Tuning an antibody against a DUF2533 protein

The target is a DUF2533 domain-containing protein from Bacillales, possibly just one domain of it.

Target sequence: MRILPTVYKAKSEIARLEKYVFLAESYGEQTLEKQIIKHYAYIGSISKTVAHLNEKRANEGLAPIELSYAKEVIQSKPADALHRMVRTRYRQKMRHLQY

The site covers a helical stretch from Glu18 to Ser26, a loop from Tyr27 to Gln30, and further helical residues including Lys38, His39, Tyr42 and Ile43. The binder is an antibody Fv, numbered sequentially along each chain, and its residues are labelled heavy or light throughout.

Starting design: VH: EVHLQQSGPELVKPGASVKMSCKTSGYTFTKGNMHWMKQSHGKSLEWIGGILPSNSVTTYNQKFKVRATLTVGRSSSTAYMDLRSLTSEDSAVYYCVRIAKSLFVIEDVWGAGTTVTVSS VL: DIVLTQSPGSLTVSLGQRATISCRASESVLFYGINYLHWYQQKPGQSPKLLIYRGSNLEFGIPARFNGSGSGTDFALTINPVEADDVATYFCQQDTNSPRTFGGGTKLEIK

In silico complex, binder last:
């Protein structure tokens, strides 16, 4: 059960999430790396992201993506603000699971 | 009532820069995204970019990224666009647009436009 | 960039008739269950006004005689019945992927 935050903390989180949505909705898919980043932002699971993209790629006659490659892209040096946000969220999630 | 008041027409020479403004009223300036659109006479619209006023995060159409800069003055509830190195192809009407999205609805409010004429 | 192709480029109808404007996208604008395709009206000398958002949702204050339909790559705006106030240019617009893009427009005229 989540504890209801204080009003100030709630406003701060709303502002952070508004930035996240603005960046994600304004994000292009011109490269494979950007496709991985954008779809990971929408799906929240790297494995499901790869599955989704591989379905699209198969329909377009393109080679499938390896899961390891998608993980590498997410964890690489951020190329932009959305990439940084999803990388931070991924690393926080991985630290939780490890402990 | 949401209102966007855009700055007056600009007549400039090739190579010049213009900075146009979009003063807002009737809502909390940091609520909603501000976008800028170009419409050449008798033609369709092109998206230039957008800015989130609360923290000045910007996104740009790559076509305009080198020459356009979006900023805000939060204390004056005003959005700005600086467009540089103008050519005759930049002669157009430029709109500011406030877009407010929720899960269920989209609301946009358009300014009346700023006409830029680039003369040789 | 996603190219939106509108047809026809111009359309002339009689008052009270049905007008149908199509918009075809070069790539699907259906993204995680939502069609990111919107319709705008621009009357002469005015700024654009949102009519339909996300394929088929009527914007607040827009008359019910405007209807959006379609999904994925093929969309239509239907005006039925056409009234004198509907003389305008109509644009489809997508924001599925950056950059946001617009169709070339369809000019509606009345005989």
């Amino acid at each position: 059960m989540r504890i209801l935050p204080t009003v100030y903390k709630a406003k701060s989180e709303i502002a952070r999430l508004e930035k996240y949505v603005f960046l994600a909705e304004s994000y292009g898919e011109q490269t494979l790396e950007k496709q991985i980043i954008k779809h990971y932002a929408y799906i929240g699971s790297i494995s499901k992201t790869v599955a989704h993209l591989n379905e699209k790629r198969a329909n377009e006659g393109l080679a499938p993506i390896e899961l390891s490659y998608a993980k590498e892209v997410i964890q690489s040096k951020p190329a932009d603000a959305l990439h940084r946000m999803v990388r931070t969220r991924y690393r926080q999630k991985m630290r939780h699971l490890q402990y | 009532e949401v209102h966007l008041q855009q700055s007056g027409p600009e007549l400039v020479k090739p190579g010049a820069s213009v900075k146009m403004s979009c003063k807002t009223s009737g809502y909390t300036f940091t609520k909603g995204n501000m976008h800028w659109m170009k419409q050449s006479h008798g033609k369709s619209l092109e998206w230039i970019g957008g800015i989130l006023p609360s923290n000045s995060v910007t996104t740009y159409n790559q076509k305009f990224k080198v020459r356009a800069t979006l900023t805000v003055g939060r204390s004056s509830s005003t959005a700005y666009m600086d467009l540089r190195s103008l050519t005759s192809e930049d002669s157009a009407v430029y709109y500011c647009v406030r877009i407010a999205k929720s899960l269920f609805v989209i609301e946009d409010v358009w300014g009346a436009g700023t006409t830029v004429t680039v003369s040789s | 960039d996603i190219v939106l192709t509108q047809s026809p480029g111009s359309l002339t109808v009689s008052l009270g008739q049905r007008a149908t404007i199509s918009c075809r996208a070069s790539e699907s604008v259906l993204f995680y269950g939502i069609n990111y395709l919107h319709w705008y009206q621009q009357k002469p000398g005015q700024s654009p006004k949102l009519l339909i958002y996300r394929g088929s949702n009527l914007e607040f204050g827009i008359p019910a005689r405007f209807n959006g339909s379609g999904s994925g790559t093929d969309f239509a705006l239907t005006i039925n019945p056409v009234e004198a106030d509907d003389v305008a240019t109509y644009f489809c617009q997508q924001d599925t992927n950056s950059p946001r893009t617009f169709g070339g427009g369809t000019k509606l005229e009345i005989k």

At the start, heavy Asn33, Leu52, Val57 and Thr59 gather around target Phe22, while heavy Lys101 forms a salt bridge with target Glu25. Light Phe31 and Tyr32 lie against target His39 and Tyr42, and light CDR3 reaches the target's loop and Lys38. Every structure and outcome here is computed, with no assay behind it.

1. Q: Say we engineer heavy I51P + light N97T into the binder. Is the prediction a gain, a loss or no real change in binding? A: A large loss. Heavy Ile51 in CDR2 only grazes target Phe22, while light Asn97 in CDR3 hydrogen-bonds to target Glu29 and Lys38. The variant cannot be placed reliably on the target. Proline may distort the backbone and threonine may lack the reach, but their effects cannot be separated.

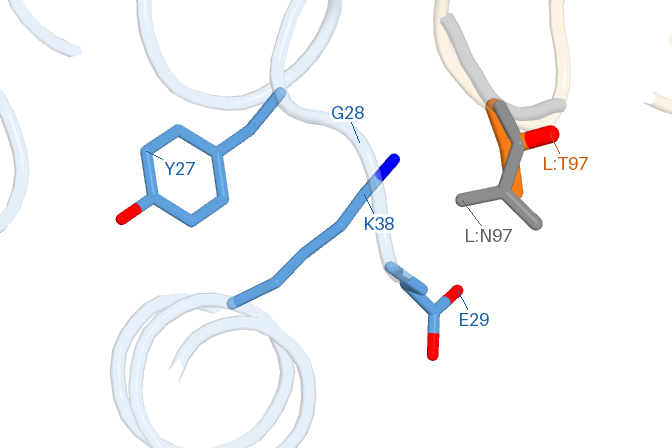
Light N97T, overlaid on the earlier pose near target Glu29 and Lys38, with the old side chain gray, the new one orange and target residues blue. These views use one predicted model apiece and draw its polar contacts as dashes; some don't hold up in repeat predictions, and the text doesn't count them.

2. Q: Is light Y32F predicted to strengthen binding? A: No, it is probably neutral. Light Tyr32 in CDR1 hydrogen-bonds to target His39 and packs against His39, Tyr42 and Ile43. Phenylalanine keeps only the last two contacts. Light Asn97 also trades its bonds to target Glu29 and Lys38 for one to the Glu29 backbone. The ring seems to matter more than its hydroxyl, though tyrosine stays.

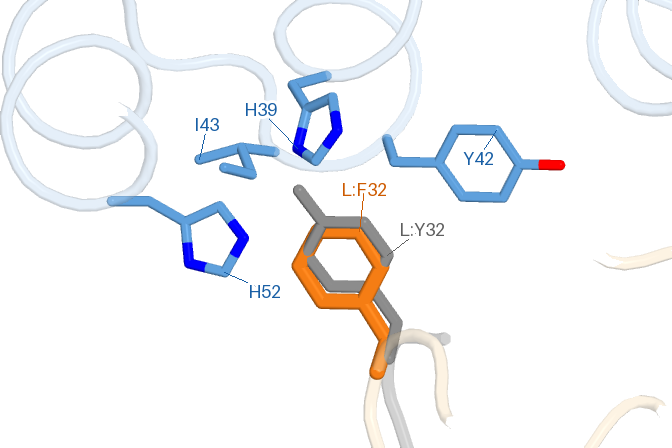
Light Y32F beside target His39, Tyr42 and Ile43.

3. Q: Is the heavy N55S + light E59A variant predicted to bind worse than the running best? A: No, it's better. Heavy Asn55 in CDR2 brushes target Lys19, and serine makes no lasting contact. Light position 59, in its own CDR2, stays clear of the target as either glutamate or alanine. The contacts don't explain the gain or show which change supplies it. Both are carried forward.

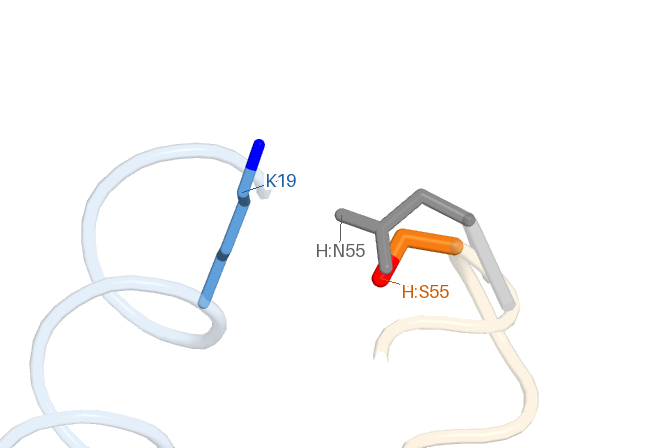
Heavy N55S near target Lys19.

4. Q: Does predicted binding rise after heavy I51L + light Y32K? A: No, it falls sharply. Leucine replaces an isoleucine at the edge of target Phe22, and lysine replaces the ring resting on target His39, Tyr42 and Ile43. No dependable binding pose emerges. A flexible, charged side chain plausibly suits that largely hydrophobic patch poorly, though the heavy change may contribute.

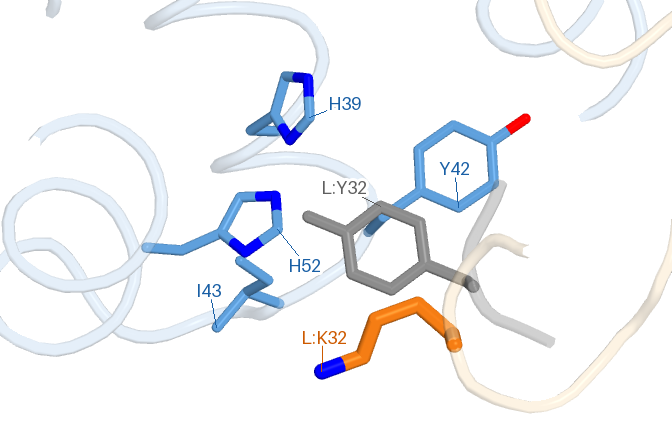
Light Y32K with target His39, Tyr42 and Ile43.

5. Q: Is heavy K101Y + light N97S expected to bind better, worse or the same as the running best? A: Much worse. Tyrosine cannot form the salt bridge that heavy Lys101 in CDR3 makes with target Glu25. Serine shortens light Asn97, which in the running best nestles against target Gly28 and Glu29. Either could matter, and the variant's placement is too uncertain to read new contacts.

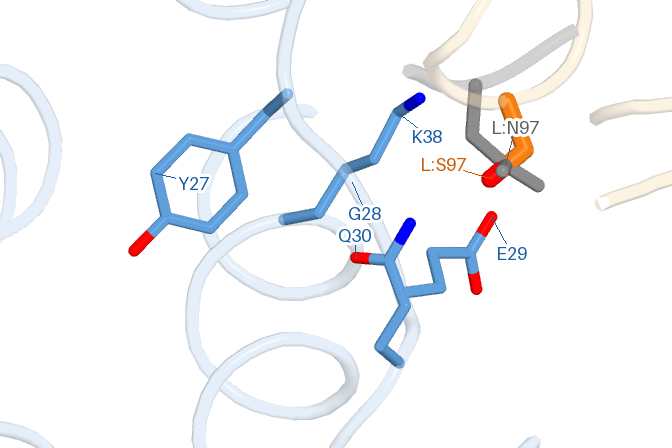
Light N97S near target Gly28, Glu29 and Lys38.

6. Q: If you try heavy G50S + light D95N, what does the prediction hold for binding? A: A steep decline. Heavy Gly50 in CDR2 only skims target Phe22, as light Asp95 in CDR3 does target Glu25. The variant finds no convincing pose. Adding a side chain at the glycine might crowd the area around target Phe22, but such faint contacts cannot settle the cause.

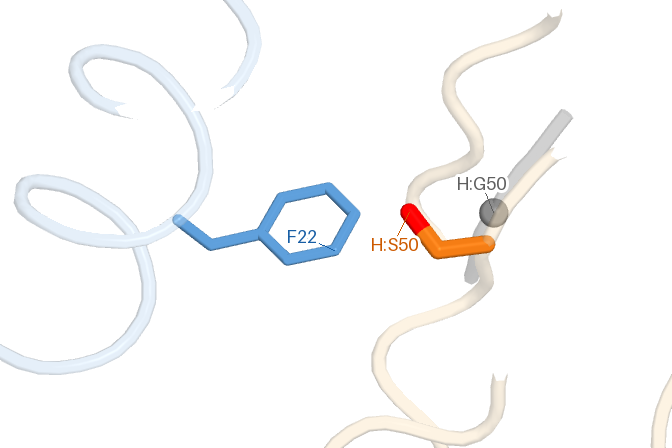
Heavy G50S next to target Phe22.

7. Q: Say we introduce light Y32K + light N97I. Is the computed result a gain, a loss or no real change? A: A large loss, again without a trustworthy pose. Lysine removes the ring from target His39, Tyr42 and Ile43, while isoleucine puts a branched, nonpolar group where asparagine meets target Gly28 and Glu29. Both variants containing light Y32K fare badly, which casts suspicion on it without isolating it.

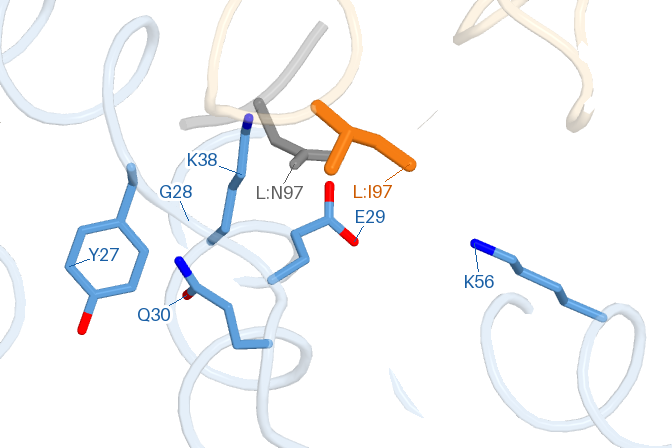
Light N97I near the target's Tyr27 to Gln30 loop and Lys38.

8. Q: Is light S98G predicted to strengthen binding? A: No, it probably weakens it. Light Ser98 in CDR3 hydrogen-bonds to the target's Ser26 backbone, packs against Tyr27 and uses its own backbone to bond with Gln30. Glycine leaves only glancing contacts there. In this setting, serine appears to help hold the two loops together.

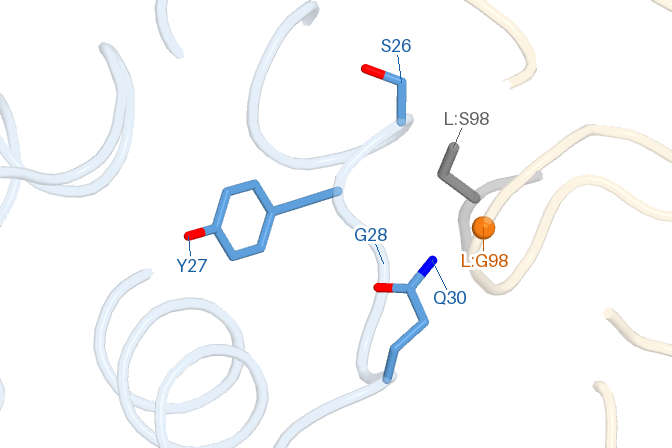
Light S98G with target Ser26, Tyr27, Gly28 and Gln30.

9. Q: Is the light R100F variant predicted to bind worse than the running best? A: No, it's better. Light Arg100 in CDR3 has no consistent contact with the target, whereas phenylalanine settles against target Ser26. The new packing seems to outweigh the loss of light Ser98's hydrogen bond to that residue's backbone. The change is kept.

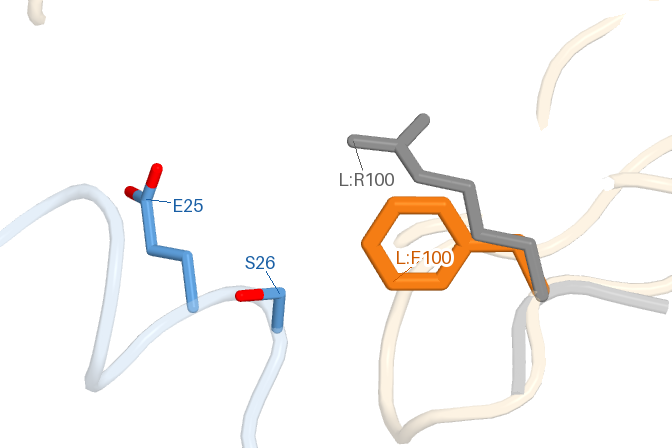
Light R100F beside target Glu25 and Ser26.

10. Q: Does modelled binding rise after light N97G + light P99Q? A: No, it drops a long way. In this running best, light Asn97 bonds to target Glu29 and Lys38, but glycine just grazes target Tyr27 and Lys38. Glutamine, like the proline it replaces, hardly meets target Gln30, and light Ser98 loses its backbone bond to that residue. Together the changes may leave light CDR3 too floppy.

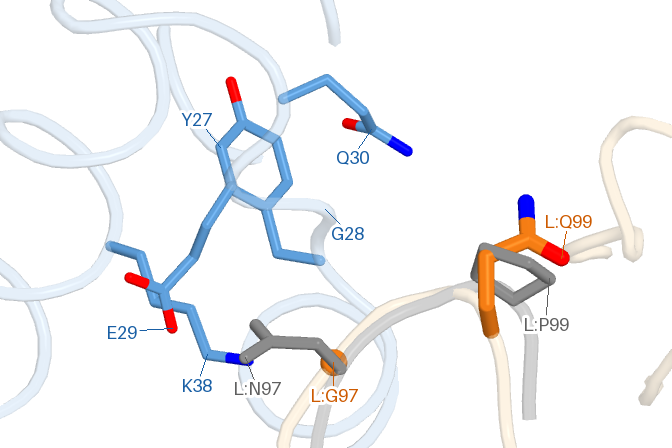
Light N97G + light P99Q near target Glu29, Gln30 and Lys38.

11. Q: Is light F31M + light P99A expected to bind better, worse or the same? A: Far worse. Light Phe31 in CDR1 spans target Lys38, His39 and Tyr42, while methionine holds only Tyr42. Alanine gives up proline's faint touch on target Gln30. The bonds from light Asn97 to target Lys38 and from light Ser98 to target Gln30 also vanish. That last bond disappears in both variants lacking light Pro99, suggesting proline shapes the loop.

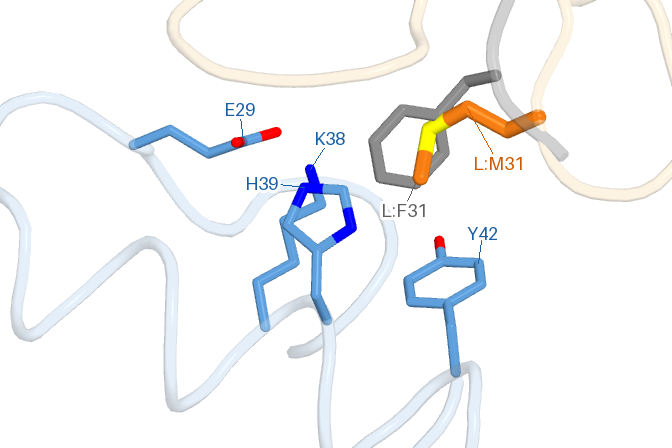
Light F31M with target Lys38, His39 and Tyr42.

12. Q: If you try light S98G with light Phe100 now in place, what is the predicted outcome? A: Essentially no change. Serine now binds target Tyr27 and Gln30 through its backbone. Glycine keeps both bonds and adds a backbone bond to target Ser26. Heavy Leu52 also picks up target Glu18, light Asp1 bonds to target Gln30, and light Phe100 reaches target Glu25, all without net benefit. Serine stays, but unlike in trial 8, its side chain seems dispensable.

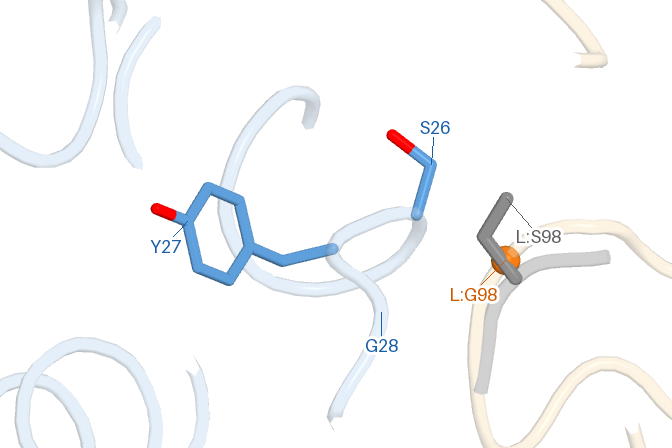
Light S98G alongside target Ser26, Tyr27 and Gly28.

13. Q: Say we make heavy K101R + light F100Y. Do we predict a gain, a loss or no real change? A: A loss. Heavy Lys101 only brushes target Glu25 in this running best, and arginine makes no stable contact despite sharing its charge. Tyrosine rests on target Ser26 just as phenylalanine does. These small differences don't identify which change is responsible.

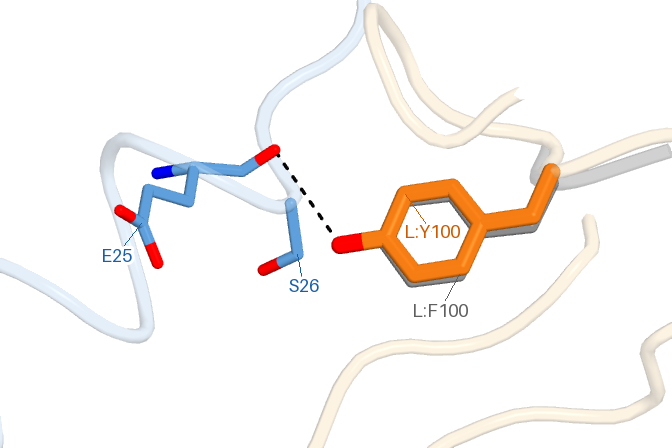
Light F100Y near target Glu25 and Ser26.

14. Q: Is heavy N33R + light Y32G predicted to strengthen binding? A: No, it probably weakens it. Arginine in heavy CDR1 preserves asparagine's packing on target Phe22 and adds a salt bridge to target Glu25, while heavy Leu52 gains target Glu18. Glycine, however, forfeits all of light Tyr32's contacts with target His39, Tyr42 and Ile43. The missing ring likely costs more than the additions return, although arginine is never tested alone.

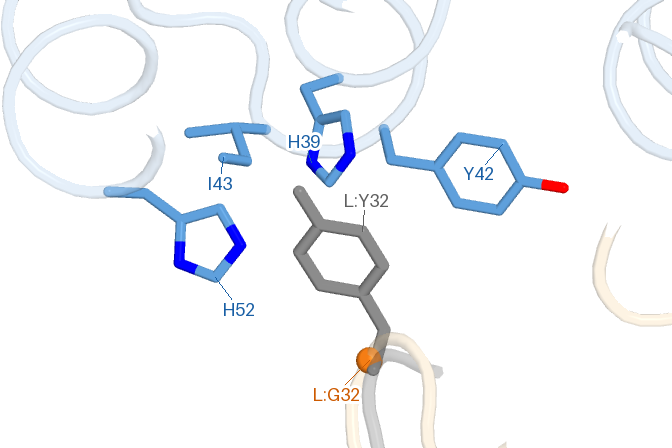
Light Y32G with target His39, Tyr42 and Ile43.

15. Q: Is the light D95T + light S98G variant predicted to bind worse than the running best? A: No, it's better, and both changes are kept. Threonine, like aspartate, only skims target Glu25. Glycine makes the same backbone bonds as in trial 12, with the same extra contacts from heavy Leu52, light Asp1 and light Phe100. Since glycine alone is neutral there, the gain points to threonine, by itself or with glycine. Removing a negative charge near target Glu25 may help. Light D95N also removes it in the poor trial 6 variant, but heavy G50S could mask any benefit.

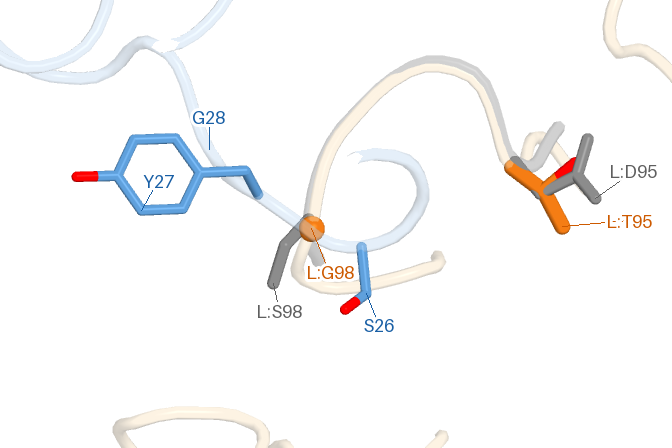
Light D95T + light S98G near target Ser26, Tyr27 and Gly28.

The best design overall carries heavy N55S with light E59A + D95T + S98G + R100F. It has a confidently modelled interface and is predicted to bind far better than the start.

Final design: VH: EVHLQQSGPELVKPGASVKMSCKTSGYTFTKGNMHWMKQSHGKSLEWIGGILPSSSVTTYNQKFKVRATLTVGRSSSTAYMDLRSLTSEDSAVYYCVRIAKSLFVIEDVWGAGTTVTVSS VL: DIVLTQSPGSLTVSLGQRATISCRASESVLFYGINYLHWYQQKPGQSPKLLIYRGSNLAFGIPARFNGSGSGTDFALTINPVEADDVATYFCQQTTNGPFTFGGGTKLEIK

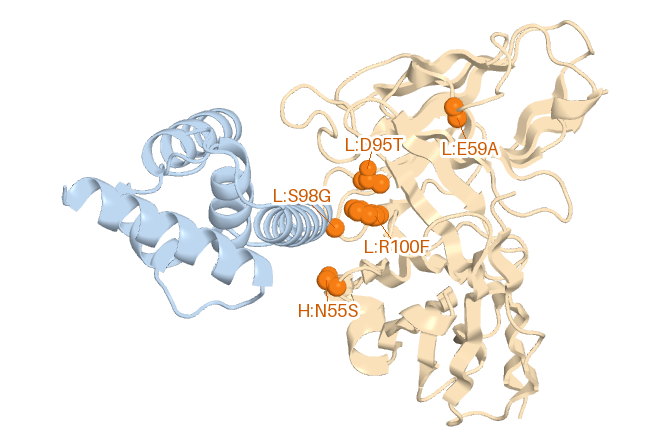
The final complex, with the target pale blue, the binder pale orange and side chains that differ from the start as orange spheres.

So what does this target want? The predictions favor aromatic rings at light 31 and 32 against target Lys38, His39, Tyr42 and Ile43, with either tyrosine or phenylalanine serving at light 32. Around target Phe22, the best design retains heavy Asn33, Leu52, Val57 and Thr59, a largely hydrophobic cradle. Near target Glu25 and Ser26, the predictions favor phenylalanine at light 100, lysine at heavy 101 for the salt bridge, and uncharged threonine at light 95.

Along the target's loop, they favor light Asn97, whose amide can bond to target Glu29 and Lys38, and light Pro99, probably for shape. Glycine at light 98 fits through backbone bonds, but only in the variants that also carry light Phe100. The things to avoid are stripping either light CDR1 ring, replacing light Asn97 or Pro99, and disturbing heavy Gly50, Ile51 or Lys101. Those warnings all come from paired changes, so each marks a predicted risk whose individual cost is unknown.